Scientist: Which surface does this binder cover? The target is a HutD family protein from Eubacteriales: MEMRKLPREGHKVSTWSGGSTTQVYIFPEEADYGKRDFLFRVSSAGVDCNRSDFTPLPGVERHIMVLNGALRLLYEGHGEKDLAVLEQDTFSGDWHTVSLGQAQDFNLMLREGTKGCIRGLRLKAGESHTFTFFPGEKGVLLLYQGSGEANQLSLSEWDGLLCQGPGELNVRAQTDCILTLARVQQQ

The starting design is a 68-residue minibinder: MKKEKLVYAALGLSDEGDSYLIELEFVFKDEKGKLFRLIDDQYIVKKSKFKEEGLKIIKDNFKKQLKR

Here is the predicted structure of the unmutated complex.
Amino acid sequence: MEMRKLPREGHKVSTWSGGSTTQVYIFPEEADYGKRDFLFRVSSAGVDCNRSDFTPLPGVERHIMVLNGALRLLYEGHGEKDLAVLEQDTFSGDWHTVSLGQAQDFNLMLREGTKGCIRGLRLKAGESHTFTFFPGEKGVLLLYQGSGEANQLSLSEWDGLLCQGPGELNVRAQTDCILTLARVQQQ
Amino acid sequence: MKKEKLVYAALGLSDEGDSYLIELEFVFKDEKGKLFRLIDDQYIVKKSKFKEEGLKIIKDNFKKQLKR
């Protein structure tokens, strides 16, 4: 399976009034978040304020997961959701959305009918897990906490990994780990 | 016209002490025969709230995906 390490030091970090956002991967790789010319984007935001009003993102499907802390998401006219660690929700960037609480999160943004999902996983030191990938599927892993190996590639905390299916990714934890995986089907 | 067909669904339920871990995966096939995942999700629910909240999570997710 084709793979490329996305080292921590290569992540693009943006600071805003209520926290920071780390971009782990954007596709196509020449795309720019501000121009909205991406098909999908994988990021992690540190929310250091008690209330965040989300920037509207028309036409964007959003998947959010909590990595640390907790959030309550308020979707105007579309309900609300409480998220504990590794819980997730899917919502529309068209919605007026407010988050309450402080957290580190993990986000997948999808445009133009692109299909994808996210998953979180805790592994104890010495444990392994295998992810599978369909033909035409891309995977973006973030090793949020701890250290380990993925198909013999060493990963340190905050390292990402880009995978291109078909194939399998075997992750072995060296320390206790929290990791996330976004899987996106190529159009 | 229905453009997506459910091919595979999986439900995992794991005992985590005072909570259950609920895992859900739905795999679809589009009109071109490409497989994709729509939900690959985890929920943690207190055992004391499983009948009220956990079963609702499971039911609502299946209901939503089976109607696509």

Colleague: Its strands lie across a patch of target strands and loops, from E87 and Q88, past K115, C117 and R119, to F134 and the C-terminal tail. Every structure and outcome here is computed, so effects on binding are plausible estimates rather than measurements.

Scientist: Each variant is compared with the reference, the best design so far. Take K to F at position 34, where the binder's lysine hydrogen-bonds to the backbone of target Q186 and Q187. Is it true that this binds more poorly?

Colleague: Yes, far more poorly by prediction, with no reliable placement on the target. A phenyl ring cannot donate those hydrogen bonds, which may explain it.

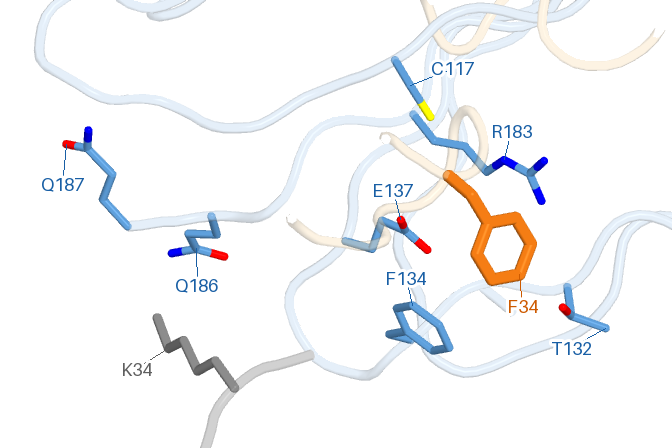
K to F at position 34, overlaid on the earlier pose near target Q186 and Q187, with the old side chain gray, the new one orange and target residues blue. The close-ups each come from a single predicted structure, whose polar contacts are dashed; a bond that most other predictions lack is treated as absent in the text.

Scientist: Does binding survive K to N at position 34 with L to H at position 35? Binder L35 packs against target F134 and makes a backbone hydrogen bond to Q185.

Colleague: No, it is predicted to weaken, and the pose becomes uncertain. Asparagine may be too short to reach the tail, and histidine too polar for F134, but their effects cannot be separated.

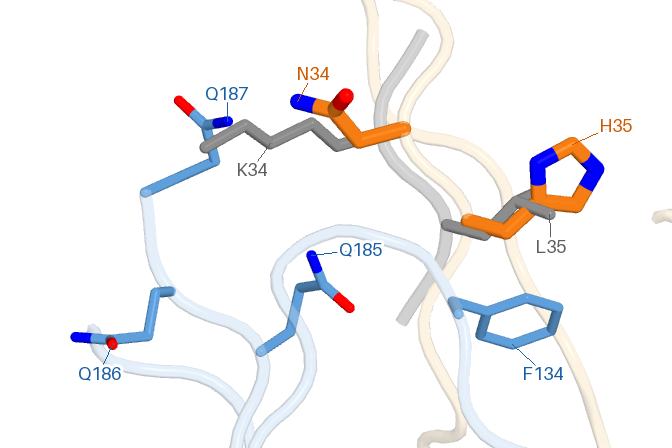
K to N at position 34 and L to H at position 35, near target F134 and Q185 to Q187.

Scientist: Binder I44 makes a backbone hydrogen bond to target E87. Up, down or flat for I to L at position 44?

Colleague: Flat, as modelled, so isoleucine stays. Leucine only grazes E87, suggesting that close contact here is not essential.

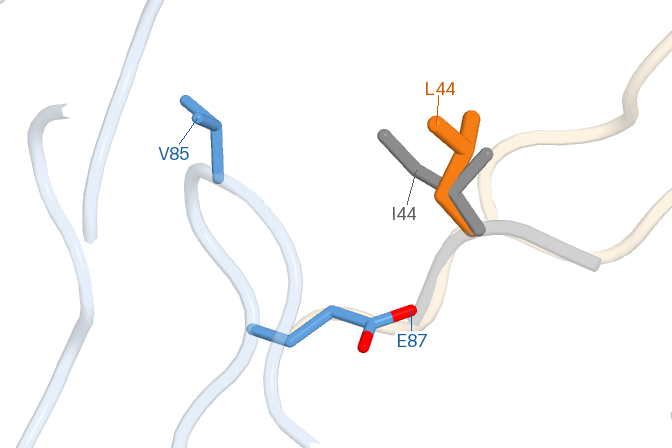
I to L at position 44, beside target V85 and E87.

Scientist: Would V to S at position 27 make the binder better? The valine rests against target F134.

Colleague: Probably, yes; predicted binding improves, and this becomes the reference. Serine still rests against F134, and the contacts do not explain why a small polar residue helps.

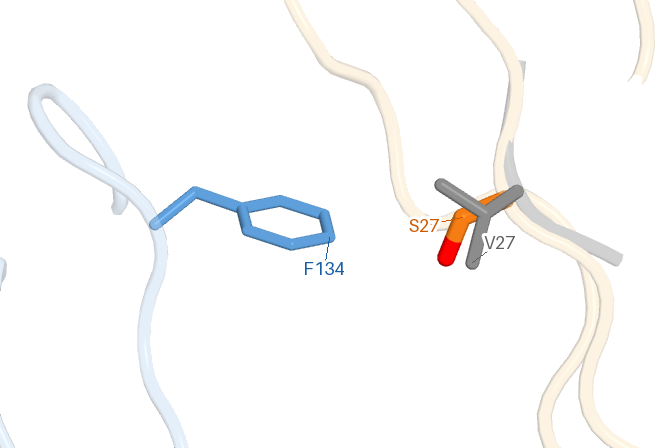
V to S at position 27, beside target F134.

Scientist: What is your verdict on E to L at position 4 with I to V at position 39? Binder E4 forms a salt bridge with target K115, while I39 just brushes C117.

Colleague: Favourable; computed binding rises, and both substitutions carry forward. L4 packs against K115, perhaps using the lysine's hydrocarbon stem, and V39 still brushes C117. The binder loses L35's backbone bond to Q185 and D40's packing on C117. Neither substitution can take the credit alone.

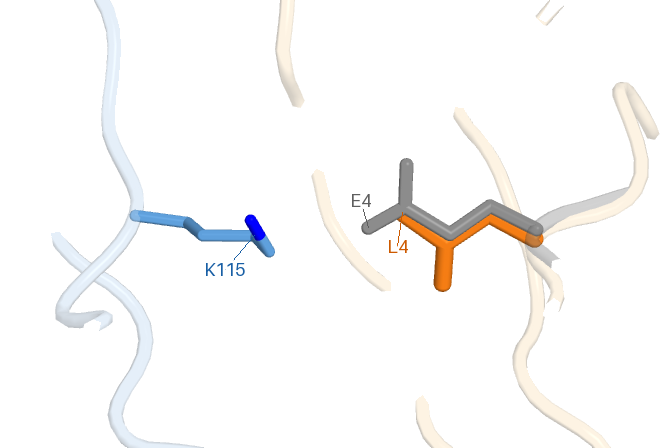
E to L at position 4, beside target K115.

Scientist: Those leucines at 4 and 35 now lie against target K115 and F134, respectively. Does L to G at position 4 with L to N at position 35 bind more poorly?

Colleague: Yes, the prediction is far worse and yields no dependable pose. Removing both hydrophobic side chains plausibly costs too much packing, though either could dominate.

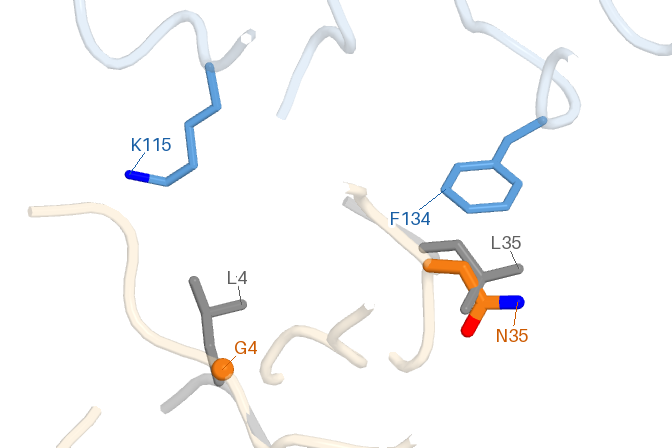
L to G at position 4 and L to N at position 35, overlaid on the earlier pose near target K115 and F134.

Scientist: Does binding survive D to P at position 41? The aspartate packs against target Q88 and hydrogen-bonds to it.

Colleague: No, predicted binding falls sharply, leaving the placement uncertain. Proline has neither a polar side chain nor a backbone NH, and it may distort this binder strand.

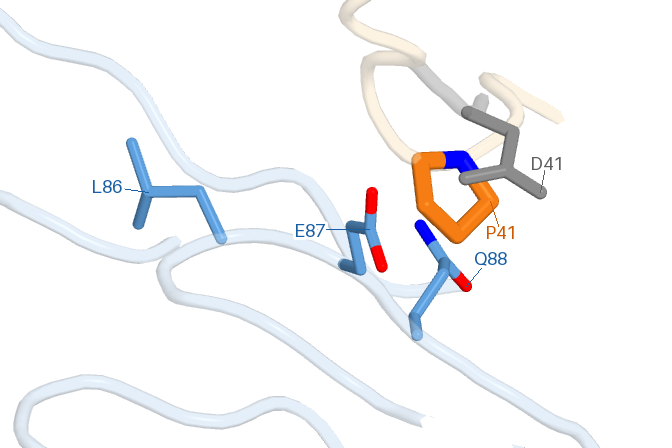
D to P at position 41, overlaid on the earlier pose near target L86, E87 and Q88.

Scientist: Up, down or flat for V to G at position 39? That loop valine has only a glancing contact with target C117.

Colleague: Far down in the prediction, with no convincing pose. So slight a contact does not explain the drop; glycine may loosen the loop in this particular design.

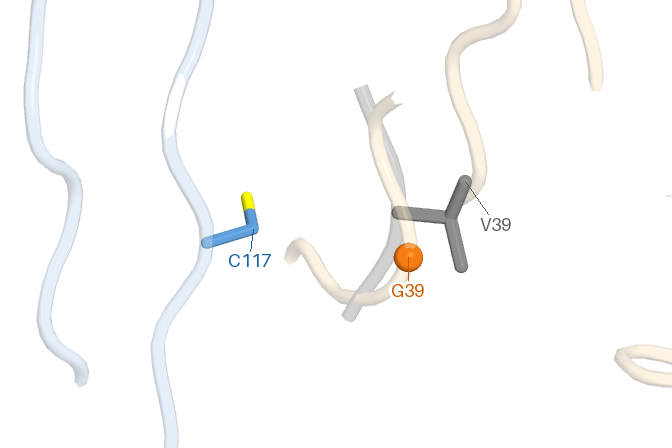
V to G at position 39, near target C117.

Scientist: Would Q to A at position 42 help? The glutamine hydrogen-bonds to the backbone of target L86 and G120.

Colleague: Probably not; modelled binding looks much worse. Alanine barely reaches L86 and R119, although binder E23 gains packing on R119. Glutamine's long polar side chain seems to tie separate stretches of target backbone to the binder.

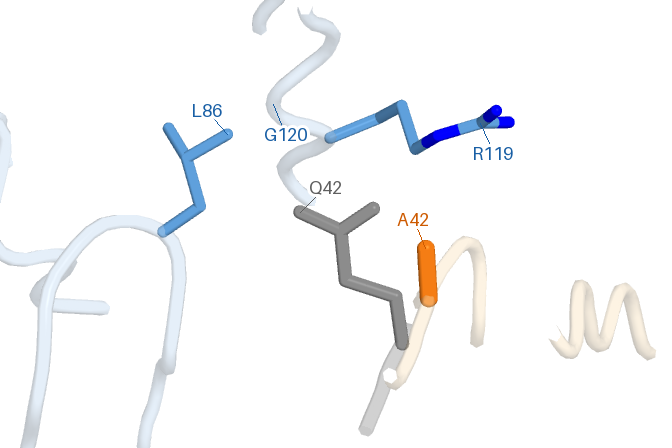
Q to A at position 42, among target L86, R119 and G120.

Scientist: Your verdict on L to I at position 35 with R to K at position 37? Binder L35 sits on target F134. R37 packs against C117, F134 and R183, despite the last one's like charge, hydrogen-bonds to the T132 backbone and forms a salt bridge with E137.

Colleague: Strongly unfavourable; predicted binding drops and no trustworthy pose emerges. Lysine keeps the charge but lacks arginine's flat, multiply hydrogen-bonding tip, while isoleucine branches closer to the backbone. Either difference could matter.

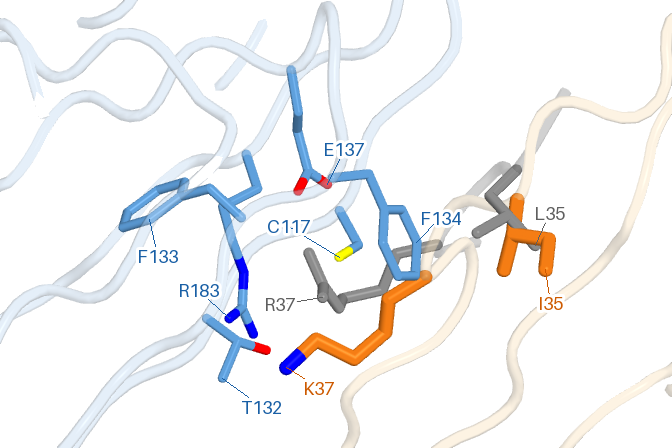
L to I at position 35 and R to K at position 37, overlaid on the earlier pose near target T132, F134, E137 and R183.

Scientist: Is R to S at position 37 with D to N at position 41 a poorer binder? That changes the same arginine and the aspartate bonded to target Q88.

Colleague: Yes, much poorer as computed, again without a settled pose. Serine is unlikely to span the arginine's contacts, but the loss of charge at 41 may also contribute.

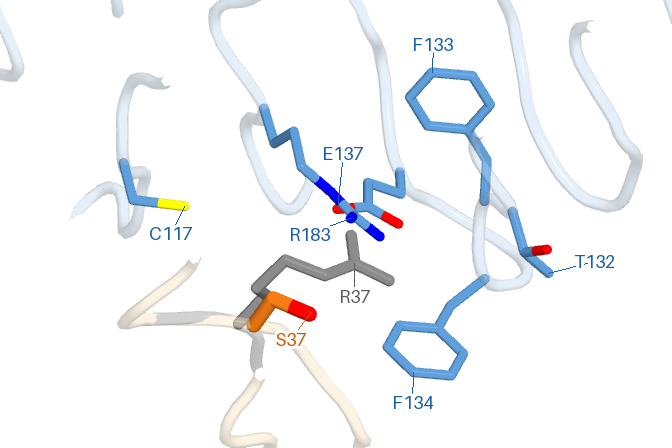
R to S at position 37, near target C117, T132, F134, E137 and R183.

Scientist: Does binding survive L to Y at position 35 with F to L at position 36? The leucine contacts target F134, and the phenylalanine lies against K115 and Q185.

Colleague: No, it is expected to weaken greatly. Both new residues keep those partners, though binder L4 loses its packing on K115. Touching the same residues may not preserve the fit, but the contacts leave the size of the loss unexplained.

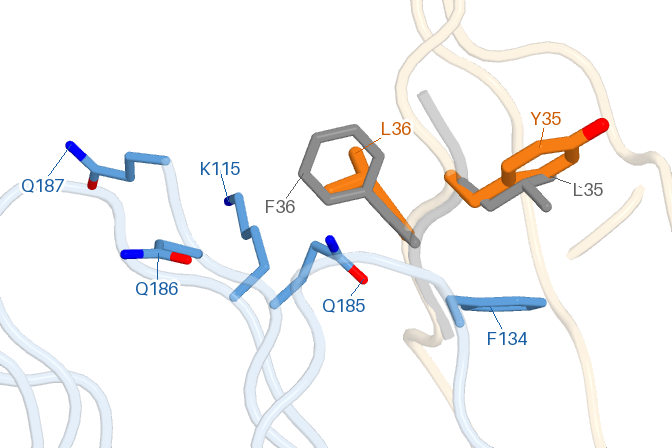
L to Y at position 35 and F to L at position 36, near target K115, F134 and Q185.

Scientist: Up, down or flat for S to I at position 27, where the serine meets target F134?

Colleague: Up, by prediction, making this the reference. Isoleucine packs on F134, binder L35 regains its backbone bond to Q185, and F36 reaches Q186, while L4 comes off K115. The larger side chain may fit the ring better, but serine outranks valine, so hydrophobicity alone is no explanation.

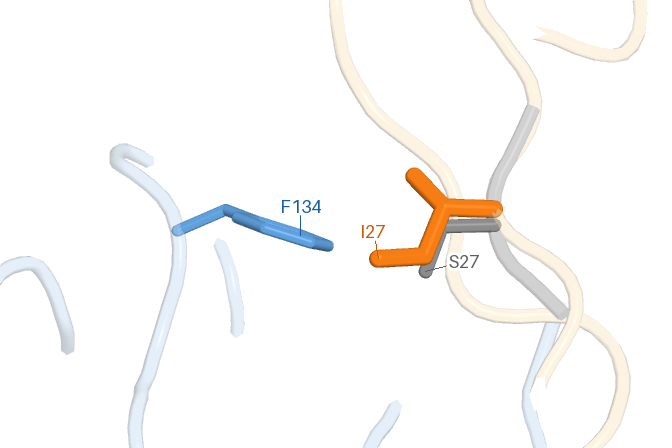
S to I at position 27, beside target F134.

Scientist: Would D to P at position 41 with I to L at position 44 improve this reference? D41 still bonds to and packs on target Q88, while I44 now has no consistent target contact.

Colleague: Probably not; predicted binding is far worse. Proline scarcely meets Q88, and L44 stays unengaged. Binder Q42 gains packing on G120, but F36 leaves Q186 and Q187. Proline is the likelier cause, given how each substitution fares alone.

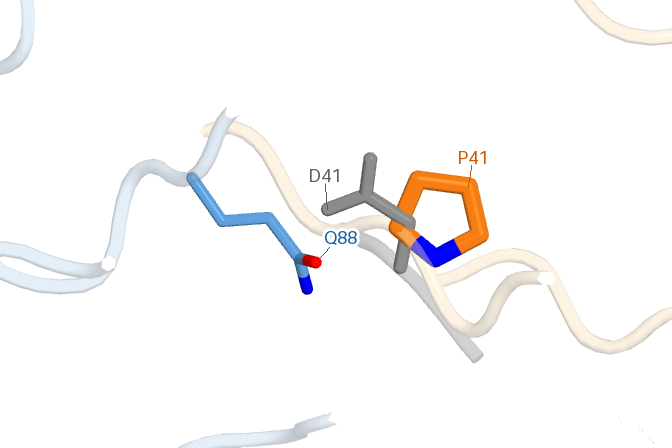
D to P at position 41, beside target Q88.

Scientist: What verdict for K to A at position 2 with D to N at position 40? Binder K2 grazes target Q187. D40 makes a backbone hydrogen bond to Q88, packs on R119 and forms salt bridges with R119 and R183.

Colleague: Unfavourable; modelled binding goes down. A2 gains a backbone bond to Q187. N40 keeps the Q88 bond and R119 packing, but the salt bridges give way to a hydrogen bond with R183. Losing negative charge beside these arginines is a plausible cause, though it is not isolated.

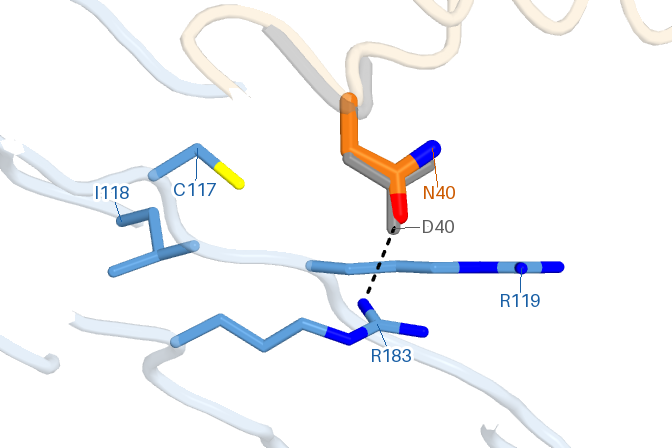
D to N at position 40, near target R119 and R183.

Scientist: Does V to G at position 39 with Y to Q at position 43 bind more poorly? The valine skims target C117, and the tyrosine has no lasting target contact.

Colleague: No, it is predicted to bind more strongly and becomes the reference. G39 has no stable contact, but Q43 hydrogen-bonds to target K81 and the Q88 backbone. Binder Q42 pairs backbone to backbone with Q88, E25 forms a salt bridge with R119, and K2 packs on Q187. Meanwhile, D40 gives up its Q88 bond and R119 packing, and F36 leaves Q186.

Glutamine's bonds may offset a cost of glycine, which fares badly alone in the earlier design. Position 27 has also changed since then, so the credit remains uncertain.

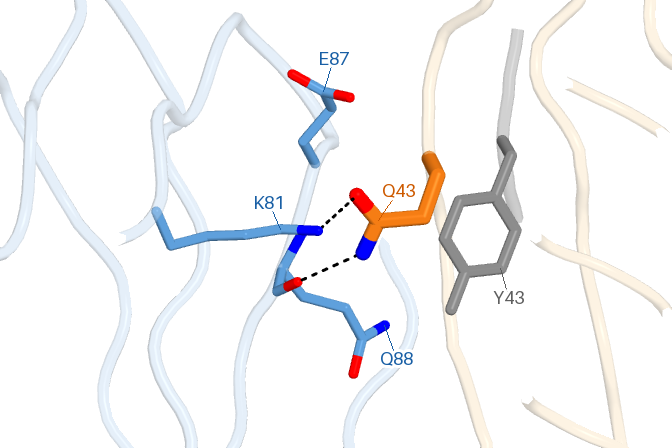
Y to Q at position 43, near target K81, E87 and Q88.

Scientist: Does binding survive L to M at position 35 with Q to Y at position 43? L35 packs on target F134 and bonds through its backbone to Q185, and Q43 holds K81 and Q88.

Colleague: No, predicted binding weakens. Methionine keeps leucine's contacts, but tyrosine only brushes K81 and E87. Binder Q42 loses its backbone pairing and packing with Q88, and K2 leaves Q187. This supports a role for glutamine at 43, without clearing methionine.

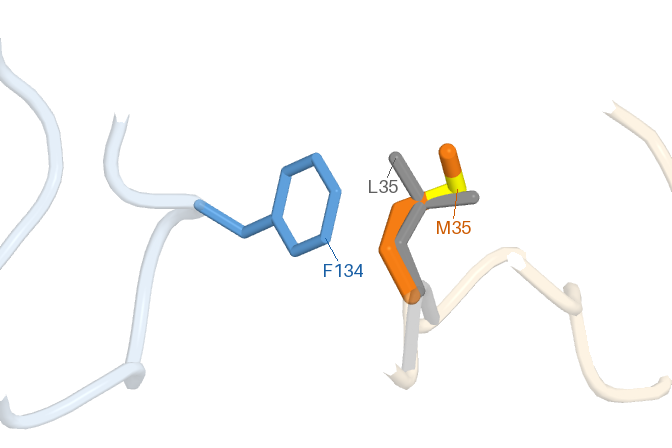
L to M at position 35, beside target F134.

Scientist: Which design comes out best overall?

Colleague: The one with L4, I27, G39 and Q43. It is predicted to bind far better than the start, with a confidently modelled interface: MKKLKLVYAALGLSDEGDSYLIELEFIFKDEKGKLFRLGDDQQIVKKSKFKEEGLKIIKDNFKKQLKR

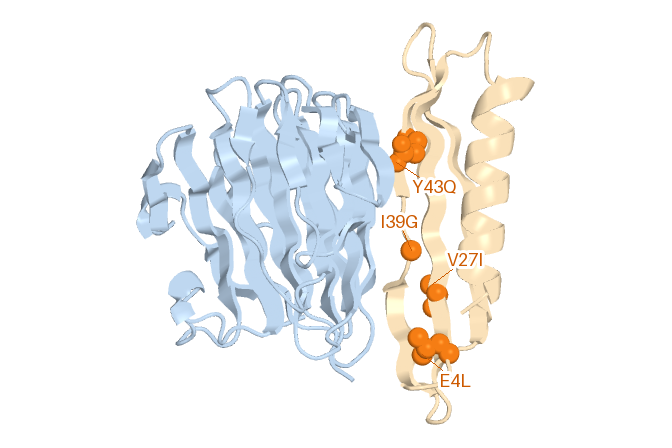
The final complex, with the target pale blue, the binder pale orange and side chains that differ from the start as orange spheres.

Scientist: So what does this target want from a binder?

Colleague: Around target F134 and the tail, the predictions favour isoleucine at binder position 27 and a strand carrying K34 for hydrogen bonding, L35 and F36 for packing, and R37 reaching T132 and E137. The evidence for 35 to 37 comes only from paired substitutions.

Near target K81, Q88 and G120, they favour long polar side chains, namely glutamines at binder positions 42 and 43. Acidic residues suit the target's arginines: binder E23 and E25 pair with R119, and D40 appears worth keeping, although its final contact is with C117.

They argue against phenylalanine at 34, proline at 41 and alanine at 42. Glycine at 39 is favoured only in a design that also has I27 and Q43, so it should not be borrowed on its own.